Designing a minibinder for a response regulator receiver domain

The starting design is a 70-residue minibinder with two helices, and the modelling cannot place it reliably on its target. That target is a response regulator receiver domain-containing protein from Alphaproteobacteria, and the sequence shown may be just one domain of it.

Target: MTNILIIDDEPLICEMLDLLLSAEGYDVVTAMDGREGVSKFSDRHIDVVVTDIIMPEGDGLEVIQEIKDRNPHVKIIAISGGSRIGHVNLLEMASKLGAIKVFSKPLDHAELLKAIKECVNQMQGSNVIKLR

Starting design: MRRRRRRRRAEARKRLFMIALIAKMEARIEELEAELAQAGGGDEEAEDLAEQIRQFRMQIEELRELLAQQ

Predicted starting complex, target first:
Amino acid sequence: MTNILIIDDEPLICEMLDLLLSAEGYDVVTAMDGREGVSKFSDRHIDVVVTDIIMPEGDGLEVIQEIKDRNPHVKIIAISGGSRIGHVNLLEMASKLGAIKVFSKPLDHAELLKAIKECVNQMQGSNVIKLR
Amino acid sequence: MRRRRRRRRAEARKRLFMIALIAKMEARIEELEAELAQAGGGDEEAEDLAEQIRQFRMQIEELRELLAQQ
């Protein structure tokens, strides 16, 4: 079962993403800020991280860096919303720090699901070799 | 038989959850609109509030489409 960590300071967004991803059969964990997100990432197995990069308590780019430092193989999807200026630069920096996909809010559900499925397929490629 | 009833209950709870989520987002928009009215228009804070309102409105529309597909 694929474990997904969602990091977003807006509780309604976390609820929406939990609903959508759980409906697809993923196990979902949510965090309301970067500190909580890194803690939950460290305490359990996480395959995919979906994180907002604009968060008041901690820089979402810093979260990406910390998570990649702990596990360079984790797949990270970055989302940006709420910033009018610098939105494009923040997404570009997230990609340079190792996010494999970046999105603007509001999220297109099909595009997010497609990106998560691509992450899972990349993981299964590695695991299938060992399980055969 | 029990599996079909369980699935139907789970689907009904999911639909109710989406309806409740829409209502929560609508309440959040009302709060943001009140803040926007107090911010005095035309500055950076007002633009951030307006963008948040637009974002929630688009999320509500998407949830409503999901409900209509079911």

Every structure and binding change described here is a computer prediction rather than an experimental observation. Each round mutates the incumbent, meaning the best design so far, and all mutations are in the binder.

Round 1. Problem: M25Q in helix 1 and Q59S in helix 2 replace residues whose contacts are unknown. Is this variant predicted to improve on the starting design? Solution: No, it is a step backward. Neither design has a dependable pose, so contacts cannot explain why.

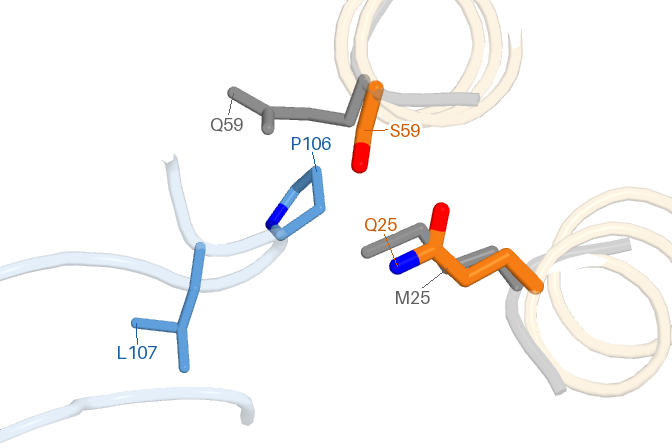
M25Q and Q59S in overlaid designs near target Pro106 and Leu107, with old side chains gray, new ones orange and target residues blue. The close-ups each come from a single predicted structure, whose polar contacts are dashed; the text goes by what most predictions agree on, which may be fewer bonds.

Round 2. Problem: R28K replaces a helix 1 arginine with no established partner. Classify its predicted effect on binding as increased, decreased or unchanged. Solution: Essentially unchanged, and the starting design stays. The placement remains uncertain, though keeping the positive charge may make this a mild substitution.

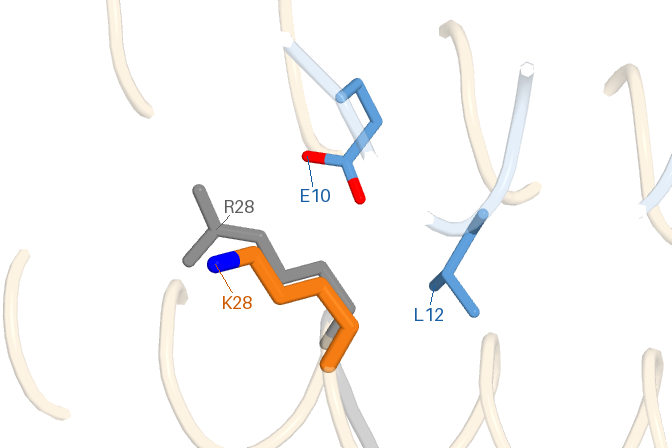
R28K with target Glu10 and Leu12.

Round 3. Problem: L21R and L63Y replace a leucine in each helix, neither with known contacts. Determine whether the variant's predicted binding retains, exceeds or falls short of the incumbent's. Solution: It falls short. Losing nonpolar surface could matter, but with no reliable pose that is a guess.

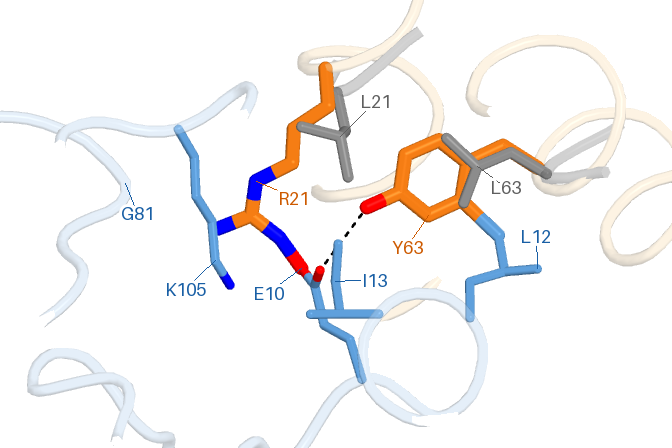
L21R and L63Y in overlaid designs, with target Glu10, Leu12, Ile13, Gly81 and Lys105.

Round 4. Problem: M25H puts a polar ring in place of a helix 1 methionine whose partners are unresolved. Does it improve predicted binding? Solution: No, it is a setback. There is still no trustworthy pose, although the result may reflect a preference for a flexible, nonpolar side chain here.

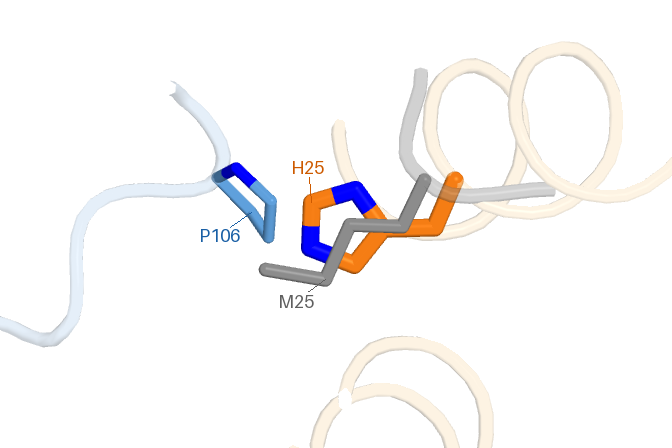
M25H in overlaid designs, with target Pro106.

Round 5. Problem: Q59S alone shortens a helix 2 glutamine with no defined contacts. Is predicted binding increased, decreased or unchanged? Solution: Greatly increased, and this variant becomes the incumbent. The binder now takes a well-defined position, with its Ser59 against target Met16. A small side chain probably lets the helix approach more closely than glutamine allows. Since Q59S was also present in round 1, M25Q appears to have erased its benefit there.

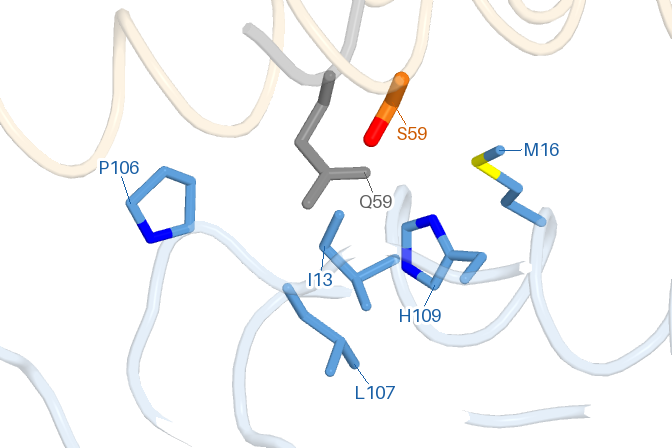
Q59S with target Ile13, Met16, Pro106, Leu107 and His109.

Round 6. Problem: L21V and K24E alter helix 1, where Leu21 rests on target Leu12, Glu15 and Met16, and Lys24 touches target Leu12 and forms a salt bridge with target Glu15. Is the variant expected to retain, exceed or fall short of the incumbent's binding? Solution: It falls far short. Val21 only grazes target Leu12, Glu15 and Leu19, while Glu24 still meets target Leu12 but has no salt bridge. Binder Glu62 also loses contact with target Met16. Valine's shorter reach and an acid placed near target Glu15 could both contribute.

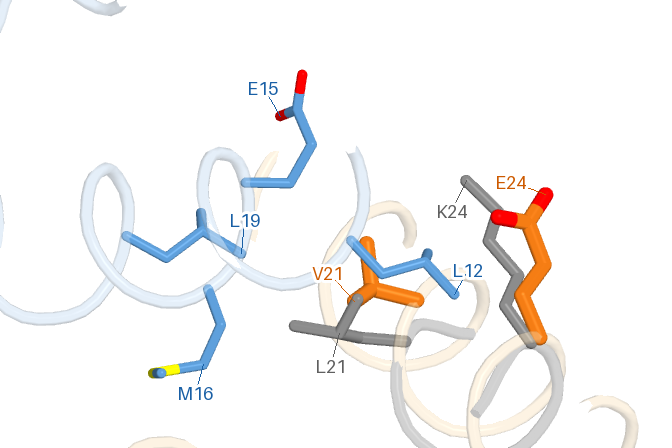
L21V and K24E with target Leu12, Glu15, Met16 and Leu19.

Round 7. Problem: K24V replaces only the lysine that lies against target Leu12 and pairs with target Glu15. Is it a predicted improvement over the incumbent? Solution: No, it is a large step backward, and the binder can no longer be placed with confidence. Lysine probably suits this spot because its long hydrocarbon stem can cover leucine while its charged tip reaches glutamate. Valine has neither that length nor that charge.

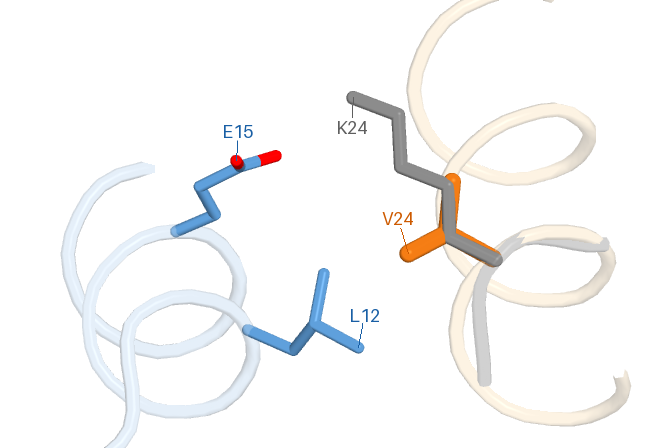
K24V overlaid on the incumbent's pose, with target Leu12 and Glu15.

Round 8. Problem: E62L and L66F alter helix 2. Glu62 touches target Met16 and His109, hydrogen-bonds to that histidine and to the target backbone at His109 and Ala110, and lies near the like-charged target Asp108. Leu66 only brushes target Leu20. Classify the predicted effect on binding. Solution: Decreased. Leu62 contacts target Leu20 and His109, and Phe66 meets target Leu20, but binder Glu51 loses its contact with target Gly81 and its hydrogen bond to the target Gly82 backbone. The hydrogen bonds lost at positions 51 and 62 may outweigh the new packing, though neither mutation can be singled out.

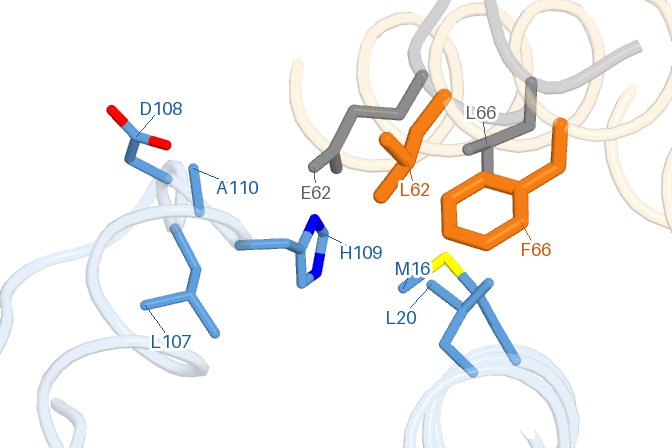
E62L and L66F with target Met16, Leu20, Leu107, Asp108, His109 and Ala110.

Round 9. Problem: L21H replaces the helix 1 leucine seated on target Leu12, Glu15 and Met16. Determine whether modelled binding matches, exceeds or falls short of the incumbent's. Solution: It falls far short. His21 keeps those partners and hydrogen-bonds to the target Leu12 backbone. However, binder Lys24 loses its salt bridge to target Glu15, and binder Glu62 leaves target Met16. A rigid polar ring probably fits this largely nonpolar patch poorly.

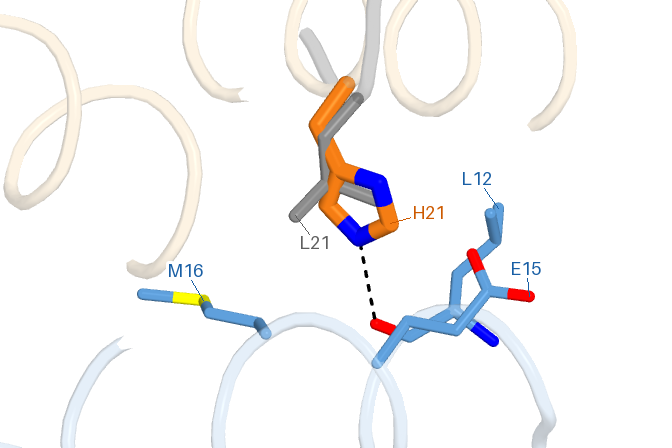
L21H with target Leu12, Glu15 and Met16.

Round 10. Problem: E62T replaces the glutamate that contacts target Met16, His109 and Ala110 near Asp108, while L66M replaces the leucine skimming target Leu20. Is the pair predicted to improve binding? Solution: Yes, it is an improvement, and both mutations carry forward. Thr62 lies against target Met16 and His109 and keeps a hydrogen bond to the histidine, while Met66 settles onto target Leu20. Relief of repulsion from target Asp108, fuller packing or both could explain the gain, which comes despite loss of binder Lys24's salt bridge.

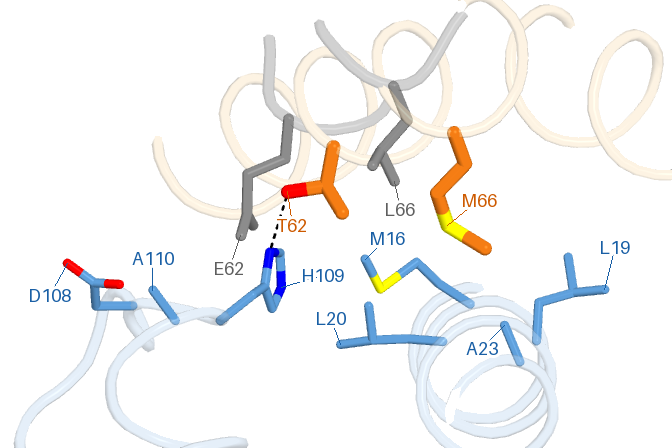
E62T and L66M with target Met16, Leu19, Leu20, Ala23, Asp108, His109 and Ala110.

Round 11. Problem: L21H is made in the new incumbent, where Leu21 still contacts target Leu12, Glu15 and Met16. Is computed binding increased, decreased or unchanged? Solution: Decreased. His21 keeps those contacts, reaches target Leu19, and hydrogen-bonds to target Glu15 and the target Leu12 backbone. These additions may not repay the cost of taking a polar ring out of water.

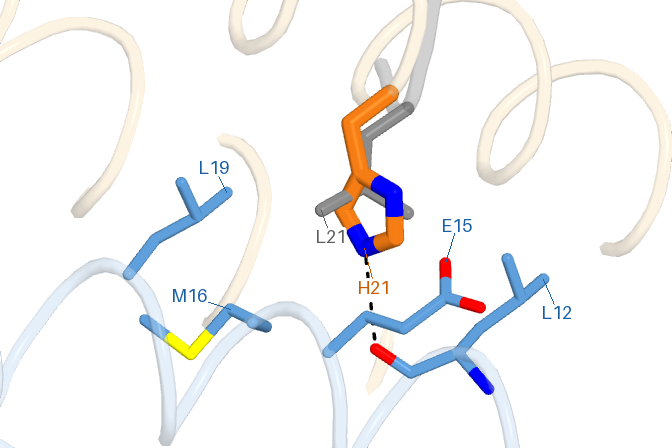
L21H with target Leu12, Glu15, Met16 and Leu19.

Round 12. Problem: Q52R replaces a helix 2 glutamine that has no persistent contact with the target. Is the variant predicted to retain, exceed or fall short of the incumbent's binding? Solution: It roughly retains it, and the incumbent stays. Arg52 forms a salt bridge with target Glu10, but competition from water and the cost of ordering a long side chain may offset the attraction.

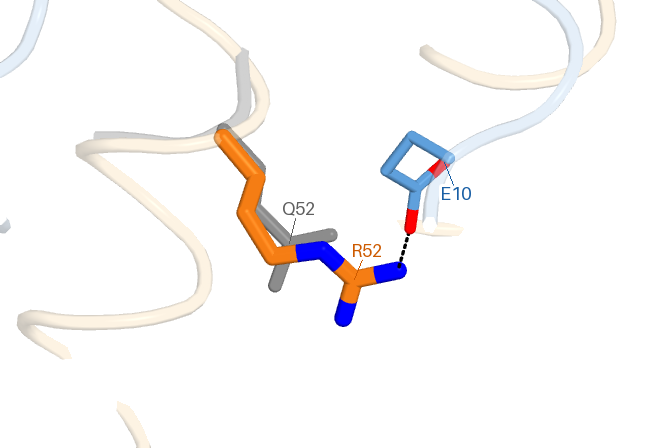
Q52R with target Glu10.

Round 13. Problem: S59G and L63M change helix 2 residues that both rest on target Met16. Is this variant an improvement in predicted binding? Solution: No, it is a major step backward. Gly59 makes only glancing contact with target Met16 and His109, while Met63 stays on target Met16. Binder Thr62 loses target Met16, and binder Gln55 trades packing against target Leu107 for Ile13. Salt bridges appear from binder Lys24 to target Glu15 and from binder Asp48 to target Arg84, without rescuing the design. Glycine may leave a gap and loosen the helix, but its effect cannot be separated from that of L63M.

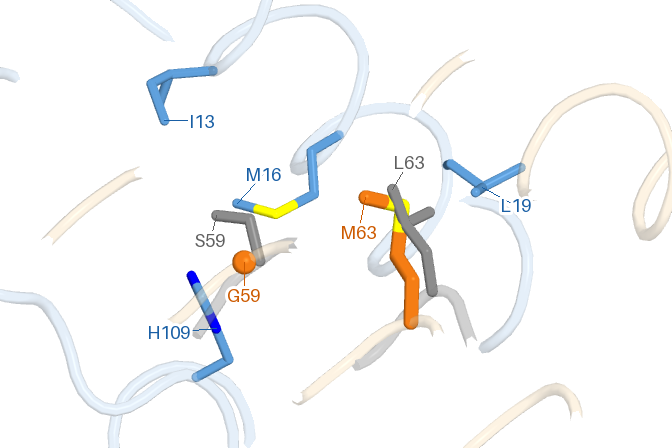
S59G and L63M with target Ile13, Met16, Leu19 and His109.

Round 14. Problem: F17K replaces a helix 1 phenylalanine lying against target Leu19. Classify its predicted effect on binding. Solution: Increased, and F17K joins the incumbent. Lys17 still contacts target Leu19, and binder Lys24 regains its salt bridge with target Glu15, although binder Met18 eases away from target Leu19. Lysine's stem apparently supplies enough packing, and its charge may suit this acidic stretch of the target.

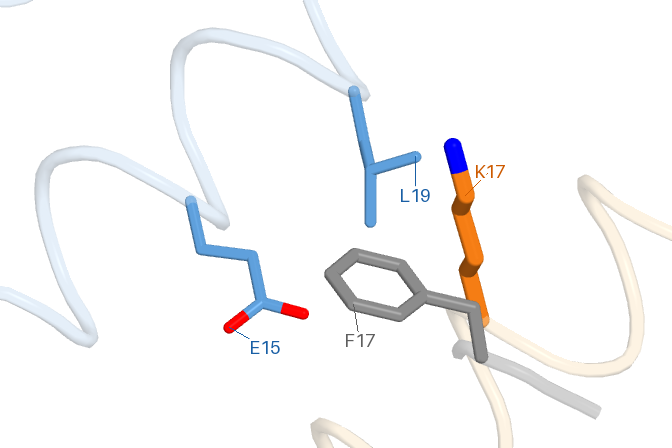
F17K with target Glu15 and Leu19.

Round 15. Problem: Q52R is made in the incumbent carrying Lys17, where Gln52 still lacks a steady target partner. Determine whether predicted binding matches, exceeds or falls short of the incumbent's. Solution: It about matches it, and the mutation is not kept. Arg52 again pairs with target Glu10, which suggests that this bridge has little net value in either background.

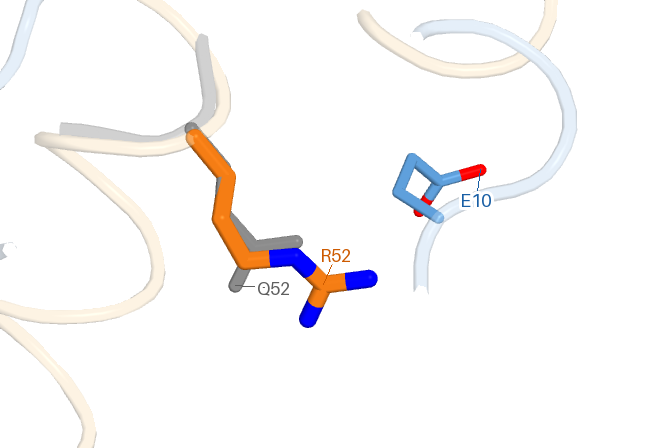
Q52R beside target Glu10.

Round 16. Problem: L21H is now combined with Lys17, replacing the leucine that covers target Leu12, Glu15 and Met16. Is it expected to bind better than the incumbent? Solution: No, it is a step backward. His21 touches those residues and target Leu19, with hydrogen bonds to target Glu15 and the target backbone at Leu12 and Met16. Binder Met18 and Leu63 gain packing against target Leu19 as binder Lys17 loses it, and binder Met25 leaves target Met16. Across these backgrounds, leucine's nonpolar fit seems worth more than histidine's hydrogen bonds.

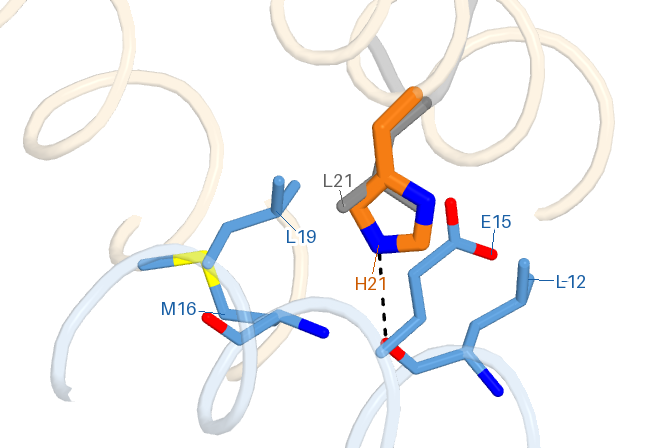
L21H beside target Leu12, Glu15, Met16 and Leu19.

Round 17. Problem: R54T replaces a helix 2 arginine that leans on target Pro106. Is modelled binding increased, decreased or unchanged? Solution: Essentially unchanged, so Arg54 stays. Thr54 also contacts target Pro106, suggesting that this interaction needs neither arginine's length nor its charge.

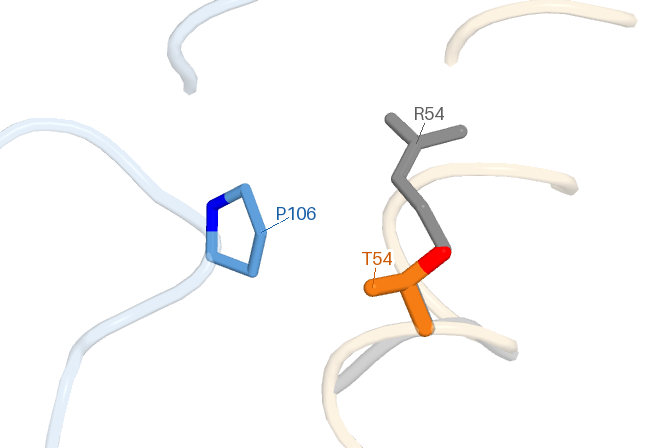
R54T with target Pro106.

Round 18. Problem: M18Y replaces a helix 1 methionine that just grazes target Leu19. Is the variant predicted to retain, exceed or fall short of the incumbent's binding? Solution: It roughly retains it, and Met18 stays. Tyr18 sits more fully against target Leu19, but extra coverage may add little where binder Lys17 already makes contact.

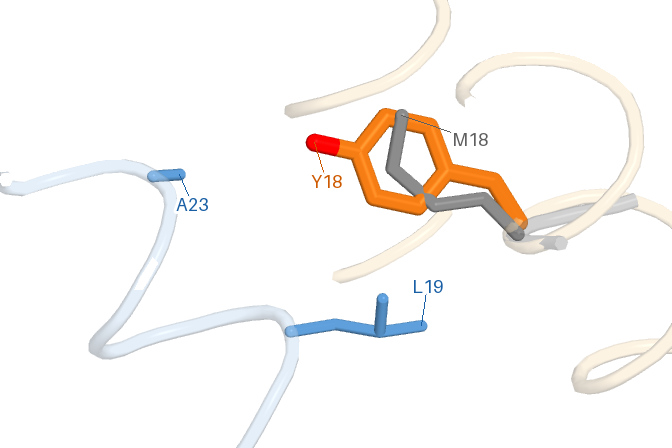
M18Y with target Leu19 and Ala23.

The best design overall carries F17K, Q59S, E62T and L66M. It is predicted to bind far better than the starting design, and its interface is modelled with confidence.

Final design: MRRRRRRRRAEARKRLKMIALIAKMEARIEELEAELAQAGGGDEEAEDLAEQIRQFRMSIETLREMLAQQ

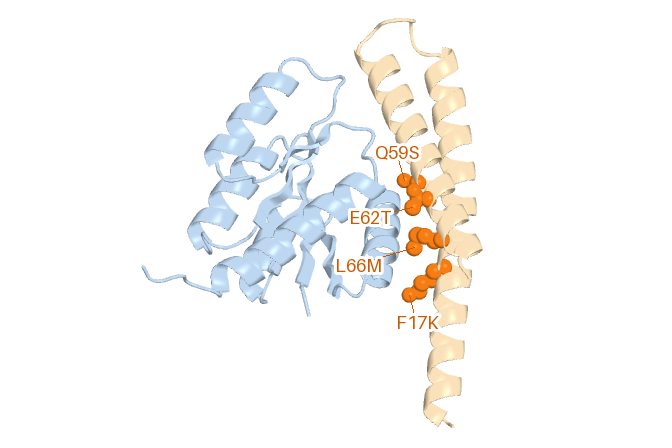
The final complex, with the target pale blue, the binder pale orange and side chains that differ from the start as orange spheres.

The predictions favor a binder that covers the target's nonpolar patch of Leu12, Ile13, Met16, Leu19 and Leu20 with both helices. On binder helix 1, they favor nonpolar Leu21 and Met25 over target Leu12 and Met16, lysine at 24 to reach target Glu15, and lysine rather than phenylalanine at 17. On helix 2, they favor a small serine at 59 against target Met16, with Leu63 alongside. The pairing of neutral, hydrogen-bonding Thr62 at target His109 with flexible Met66 at target Leu20 is also preferred.

Other binder residues complete the modelled interface, though their preferences are untested. Phe56 rests on target Glu10, Leu12 and Ile13, Glu47 meets target Ser83, and Glu51 and Gln55 hydrogen-bond to the target backbone at Gly82 and Leu107, respectively. The substitutions tried at binder positions 18, 28, 52 and 54 make little predicted difference.

The predictions argue against histidine at 21, glutamine or histidine at 25, valine at 24 and glutamine at 59. They also disfavor L21R with L63Y, L21V with K24E, E62L with L66F, and S59G with L63M, each judged only as a pair. On this target, they generally favor a close fit around Leu12 and Met16 over added hydrogen bonds or salt bridges that disturb it.